Biochemist: The target is 2-iminobutanoate/2-iminopropanoate deaminase from Alphaproteobacteria: MFGVRSLEEGQPMKIVKSPAVNVPISAAIETGDLVFLSGQIAFREGKIAGETVAEQTEVVIDALEGVLAELGLTLDNVVKTSVWLTDASLFGEFNGVYAERFKAPCPARSTVISGLALPGALVEIDAIASRTSQRG

The starting binder is a nanobody, numbered sequentially rather than by an antibody scheme: EVQLVESGGGLVQAGGSLRLSCVASGIIIEERLMAWYRQPPGNERDWVATIVKDYTFYADSVKGRFTVSRDNAKNTLYLQMNSLEPEDTATYYCWDRKSKIWGQGTLVTVSS

Modelled complex:
Amino acid sequence: MFGVRSLEEGQPMKIVKSPAVNVPISAAIETGDLVFLSGQIAFREGKIAGETVAEQTEVVIDALEGVLAELGLTLDNVVKTSVWLTDASLFGEFNGVYAERFKAPCPARSTVISGLALPGALVEIDAIASRTSQRG
Amino acid sequence: EVQLVESGGGLVQAGGSLRLSCVASGIIIEERLMAWYRQPPGNERDWVATIVKDYTFYADSVKGRFTVSRDNAKNTLYLQMNSLEPEDTATYYCWDRKSKIWGQGTLVTVSS
């Protein structure tokens, strides 16, 4: 190799930048066949959007879909989700919206009860998608 | 214009049954996410049940007693309420997620 060049060889990465300024996260990173999406909460225009978990789940899934669209992908490319809910009583209401938005066969999923980083957020979802595989 | 019109509420004794109806116009309800909520007197609106595609979901307080269903030919959402308790007293509303439209509500009163 001529000179002192970087010889780094690796899988190409595509980075989807967060729409929020000065946050230390990417909205998604695609490496190889996999796309890792940052967790989304129902945050719009400086506040939490939606009074119910059904409303917030809609906003969250719209955000994930928007990030996937930046990469030419859809929700059908999602193979795994992780879901955080702030209270167990929210599970059924959340699930209804989730079932509408993710077509069968559904992604693999973990769902847990946990506090979330911003007050008023009831749900957070992250996802892993595959460039080359679709669930349906 | 999307409209949802609830009916079937009334006064019933504890242990009784009622069936609520929500007739939709301006949308076709088949496969849509639709839900029942209720607002007890002086309280916040609570989620009761959701139907979407082949799935149904229920609040813990109504599981085993309430059943949500729909008749696509009549474009009507139903809530069958069995084994009613005084705590079920509320105004019941149907809701369509996509249009974000609520019905006007139907009052259910369960007496001891």
């Amino acid at each position: 190799m001529f000179g002192v060049r970087s010889l780094e060889e690796g899988q190409p990465m595509k980075i989807v930048k967060s729409p929020a300024v000065n946050v230390p996260i990417s909205a998604a990173i695609e490496t190889g066949d996999l796309v890792f999406l940052s967790g989304q909460i129902a945050f719009r225009e400086g506040k939490i959007a939606g009074e119910t978990v059904a409303e917030q789940t809609e906003v969250v899934i719209d955000a994930l879909e928007g990030v996937l669209a930046e990469l030419g992908l859809t929700l059908d490319n999602v193979v795994k989700t992780s879901v955080w809910l702030t209270d167990a009583s929210l599970f059924g209401e959340f699930n209804g919206v989730y079932a509408e938005r993710f077509k069968a066969p559904c992604p693999a999923r973990s769902t847990v009860i946990s506090g979330l980083a911003l007050p008023g957020a009831l749900v957070e979802i992250d996802a892993i998608a595959s460039r080359t595989s679709q669930r349906g | 214009e999307v409209q949802l019109v609830e009916s079937g509420g009334g006064l019933v004794q504890a242990g009784g049954s009622l069936r609520l109806s929500c007739v939709a116009s301006g949308i076709i309800i088949e496969e849509r996410l639709m839900a029942w909520y209720r607002q007890p007197p002086g309280n916040e609106r609570d989620w009761v049940a959701t139907i979407v595609k082949d799935y149904t979901f229920y609040a813990d307080s109504v599981k085993g007693r309430f059943t949500v269903s729909r008749d696509n030919a009549k474009n009507t959402l139903y809530l069958q309420m069995n084994s009613l308790e005084p705590e079920d007293t509320a105004t019941y509303y149907c809701w369509d997620r996509k249009s974000k439209i609520w019905g006007q509500g139907t009052l259910v009163t369960v007496s001891s």

Where does it sit?

Structural biologist: On a mostly helical patch, around target E58 and G92 through E100. Every structure and outcome here is a computed prediction, presumably a reasonable guess, but not a measurement.

Biochemist: How does K53H/F57S change affinity for the target?

Structural biologist: It probably lowers it, so the start remains the incumbent, our best so far. In CDR2, binder K53 hydrogen-bonds to the backbone of target A99 and E100, while binder F57 covers target G92, N95, G96 and A99. The variant cannot be placed reliably, and neither change can be blamed alone.

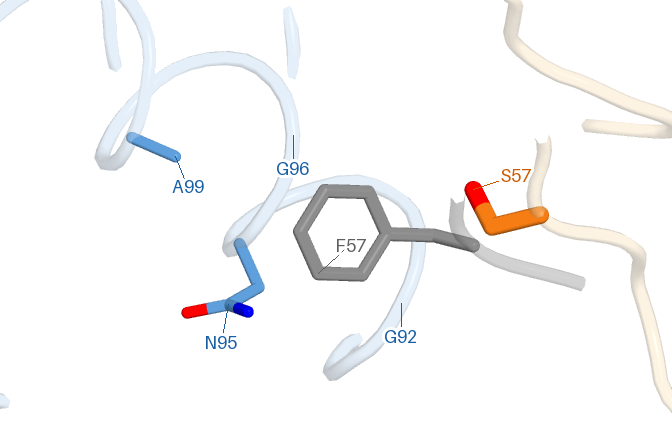
F57S beside target G92, N95, G96 and A99, with the old side chain gray, the new one orange and target residues blue. Throughout, dashed lines are the polar contacts of just the one model drawn; the discussion ignores those that don't recur across predictions.

Biochemist: Is F57T alone a downgrade?

Structural biologist: Yes, a predicted downgrade, with an uncertain pose. The target's glycines leave a flat stretch of helix that a ring can presumably cover better than threonine.

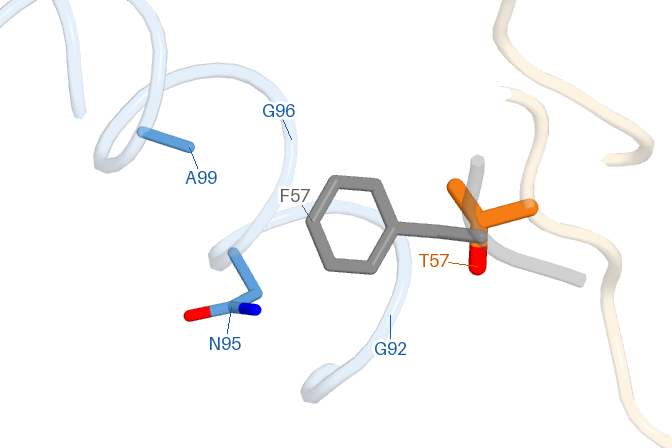
F57T with target G92, N95, G96 and A99.

Biochemist: Is F57N an improvement or a regression?

Structural biologist: A predicted regression. Its contacts are unresolved, but a small polar amide seems a poor substitute for the ring's broad nonpolar face.

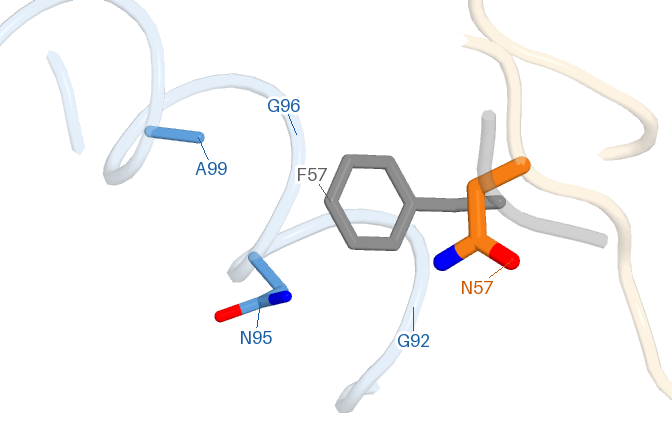
F57N with target G92, N95, G96 and A99.

Biochemist: Is L33P/F57L a stronger or weaker binder than the incumbent?

Structural biologist: Weaker, as modelled, with no dependable pose. Binder L33, in CDR1, rests against target G96, V97 and E100. Proline shortens that reach and constrains the backbone, while F57L removes the ring; either could be responsible.

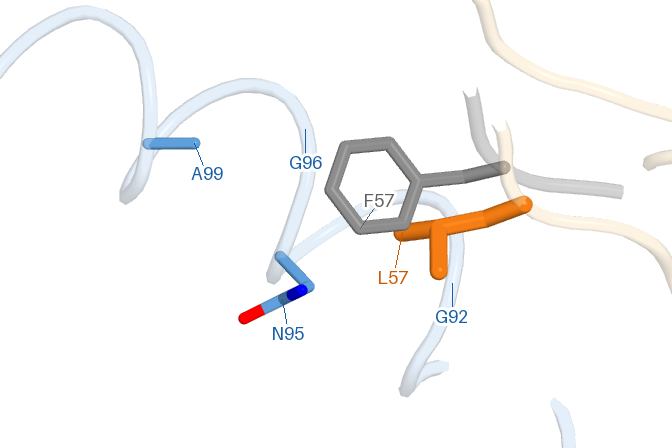
F57L with target G92, N95, G96 and A99.

Biochemist: What happens to predicted affinity with M34L?

Structural biologist: It rises, making this the incumbent. Neither side chain at this CDR1 position steadily touches the target, so contacts do not explain the gain.

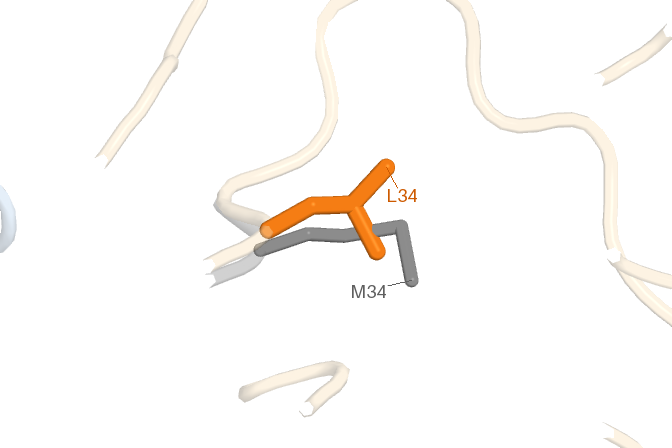
M34L, with no target residue close enough to draw.

Biochemist: How does L33G/V52L affect affinity?

Structural biologist: It probably lowers it sharply. Binder V52, in CDR2, meets target G96 and E100, as binder L33 does. Glycine might leave a gap and the larger leucine might crowd the helix, but the pose is uncertain and their effects are inseparable.

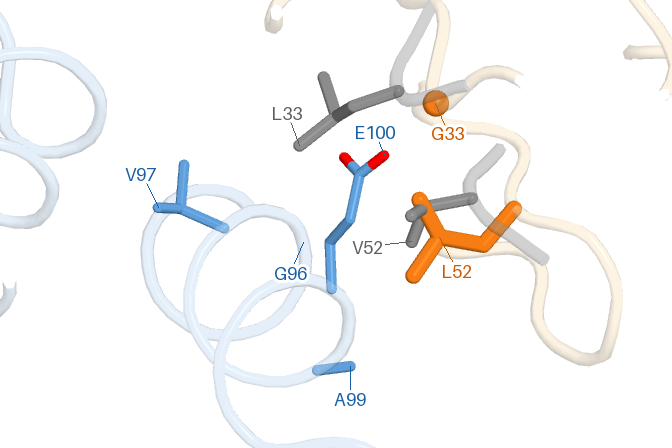
L33G/V52L with target G96, V97, A99 and E100.

Biochemist: Should L33V count as a downgrade?

Structural biologist: Yes, a large predicted one, without a trustworthy pose. Valine is still hydrophobic but shorter, so it may fail to reach target G96, V97 and E100.

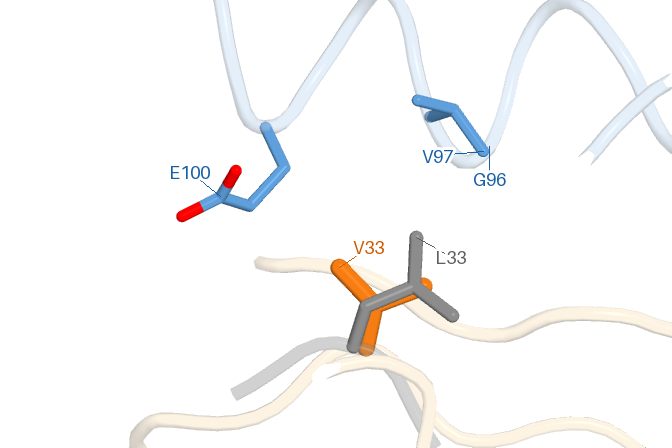
L33V with target G96, V97 and E100.

Biochemist: For binding, is F57E an improvement or a regression?

Structural biologist: A computed regression. No clear arrangement replaces the ring's packing. Glutamate would presumably be costly to bury against those uncharged target residues.

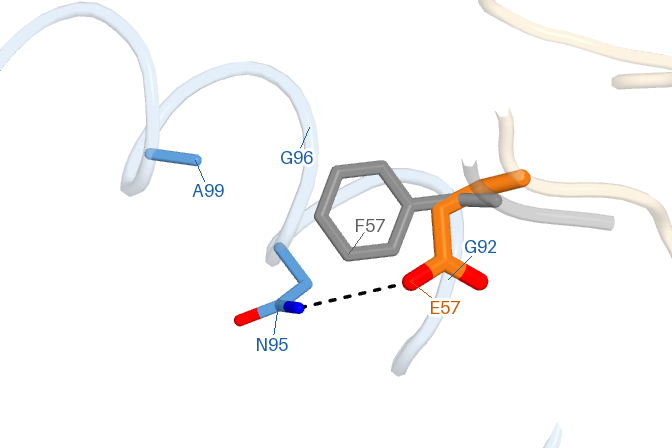
F57E with target G92, N95, G96 and A99.

Biochemist: Is L34I/T56I stronger or weaker?

Structural biologist: Predicted stronger, and both changes carry forward. Neither binder position, in CDR1 and CDR2 respectively, holds a lasting target contact before or after. The effect may be indirect, and I cannot credit either alone.

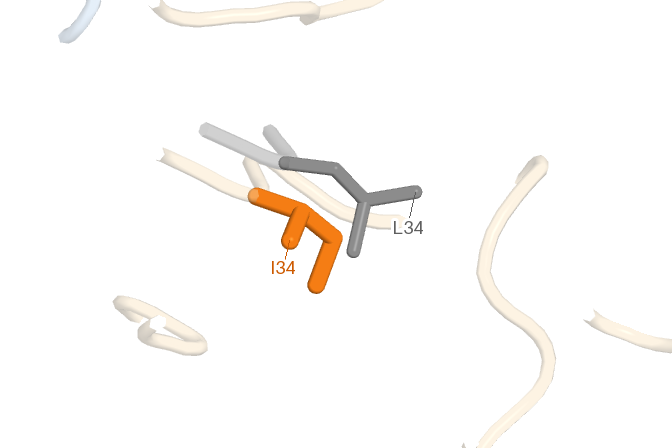
L34I, with no target residue close enough to draw.

Biochemist: What does K53T do to predicted affinity?

Structural biologist: It falls steeply. Threonine has no steady target contact, giving up lysine's backbone hydrogen bonds to target A99 and E100. Binder R97, in CDR3, also stops packing against target E100. Lysine's length probably lets its charged tip reach carbonyls at the helix end.

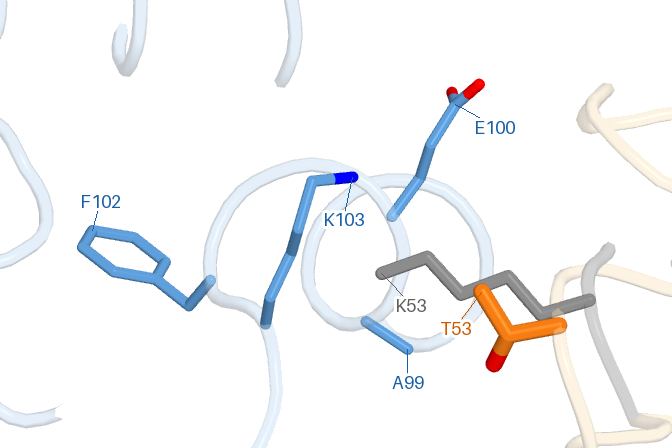
K53T with target A99, E100, F102 and K103.

Biochemist: How does L33K change affinity?

Structural biologist: It probably lowers it greatly, and the pose becomes unreliable. Although target E100 is acidic, leucine's nonpolar fit against it and target G96 and V97 seems to matter more than an opposite charge.

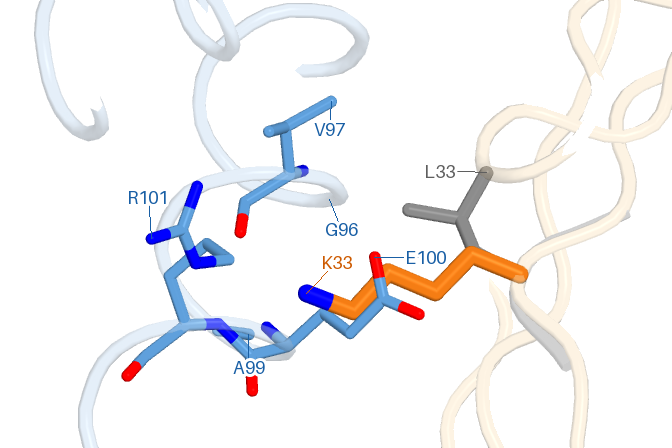
L33K laid onto the earlier design's pose, with target G96, V97, A99, E100 and R101.

Biochemist: Is V52H a downgrade from the incumbent?

Structural biologist: Yes, a severe one in the prediction. The new contacts are unknown, but histidine may be too bulky or polar for valine's place against target G96 and E100.

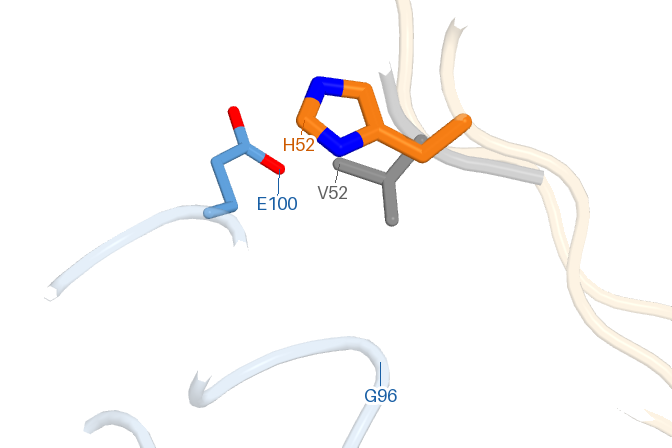
V52H with target G96 and E100.

Biochemist: Is L33F/F57L an improvement or a regression?

Structural biologist: A large predicted regression. Binder F33 still meets target G96, V97 and E100, but binder L57 only grazes target G92 and G96. Binder V52 also loses target G96, and binder K53 loses its backbone hydrogen bonds, suggesting that the pair unsettles CDR2.

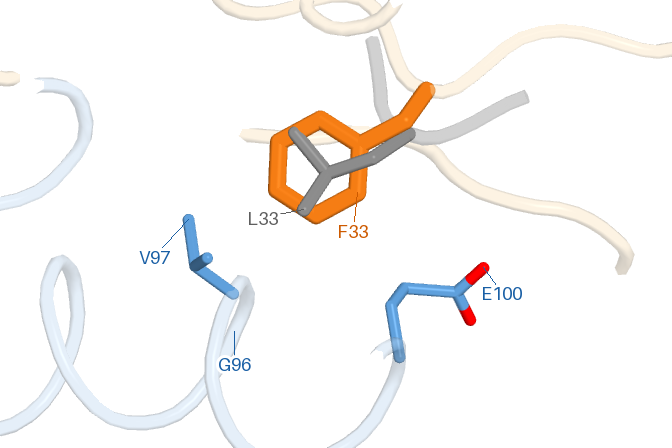
L33F with target G96, V97 and E100.

Biochemist: Is R97K stronger or weaker?

Structural biologist: Much stronger, as predicted, and it becomes the incumbent. Lysine keeps arginine's salt bridges to target E58 and E100 and its packing against target E58 and V97. It stops packing against target E100 and lies near the like-charged target R101, while binder L33 loses target G96. A compact charged tip may suit the glutamates better, but the contacts do not explain so large a gain.

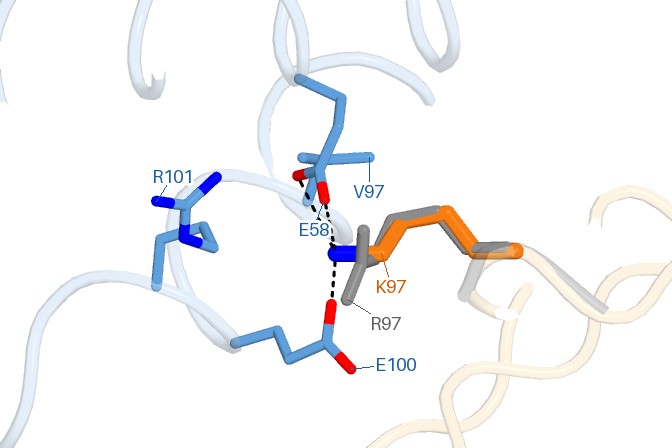
R97K with target E58, V97, E100 and R101.

Biochemist: How does predicted affinity respond to K53R/K97R?

Structural biologist: It falls sharply. Binder R53 keeps the backbone hydrogen bonds, and binder R97 packs against target E100 again. Binder L33 regains target G96, while binder W95 loses target E55. Undoing the previous round could account for the drop, so K53R's own effect is unclear.

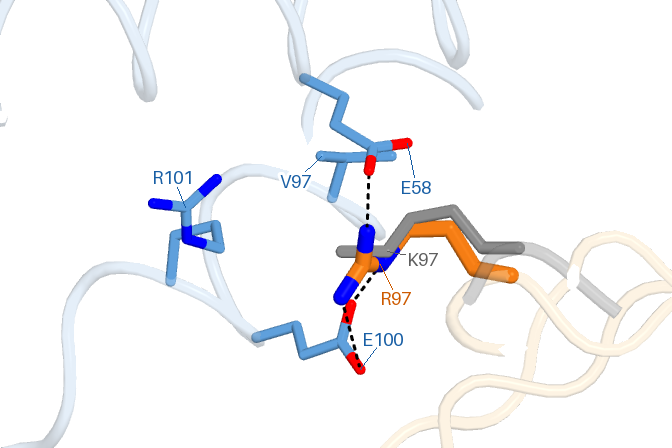
K97R with target E58, V97, E100 and R101.

Biochemist: How does L33F alone change affinity?

Structural biologist: It probably lowers it substantially. The ring keeps leucine's contacts with target V97 and E100 and adds G96, but binder K97 loses its packing against target V97. The extra bulk may disturb that neighbour.

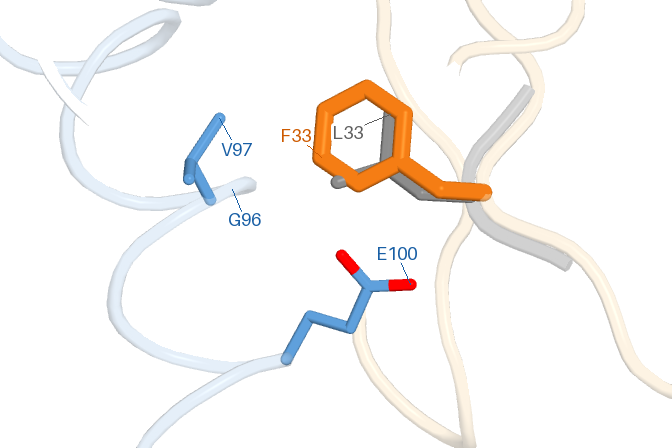
L33F with target G96, V97 and E100.

Biochemist: Should L33I be considered a downgrade?

Structural biologist: Yes, a large computed downgrade, with no convincing pose. Isoleucine matches leucine's size but branches nearer the backbone, suggesting that shape matters against target V97 and E100.

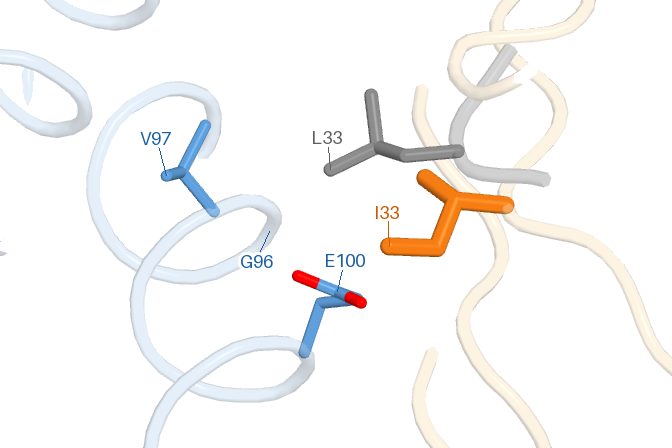
L33I with target G96, V97 and E100.

Biochemist: Which design comes out best?

Structural biologist: The one carrying M34I/T56I/R97K, predicted to bind far better than the start, with a confidently modelled interface: EVQLVESGGGLVQAGGSLRLSCVASGIIIEERLIAWYRQPPGNERDWVATIVKDYIFYADSVKGRFTVSRDNAKNTLYLQMNSLEPEDTATYYCWDKKSKIWGQGTLVTVSS

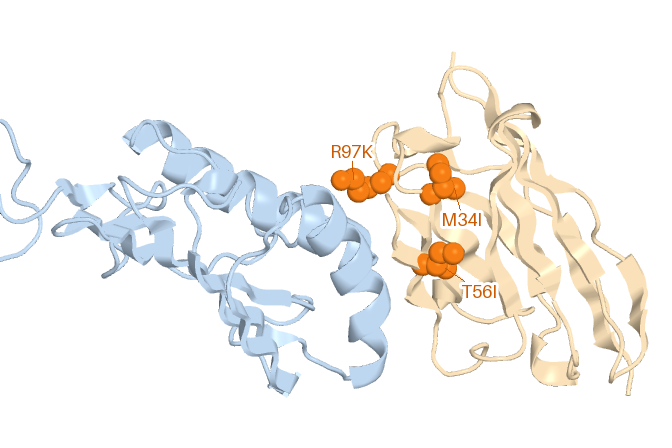
The whole final complex, target pale blue and binder pale orange, with side chains that differ from the start as orange spheres.

Biochemist: So what does this target want from a binder?

Structural biologist: The predictions favor closely fitted nonpolar side chains along its helix: binder L33 against target V97 and E100, a small V52 against target G96 and E100, and an aromatic F57 across the target's glycines. Around them they favor lysines, with binder K53 reaching the backbone of target A99 and E100, and binder K97 bridging target E58 and E100.

Binder I34 and I56 are favored as a pair, despite lacking steady target contacts. Binder Y37, W47, Y55 and W95 also touch the target, but no round tests them.

The predictions argue against trading the binder's ring at 57 for a small polar or acidic residue, shortening 53, enlarging 52 or returning to arginine at 97. At 33 they disfavor every alternative tried, even valine and isoleucine.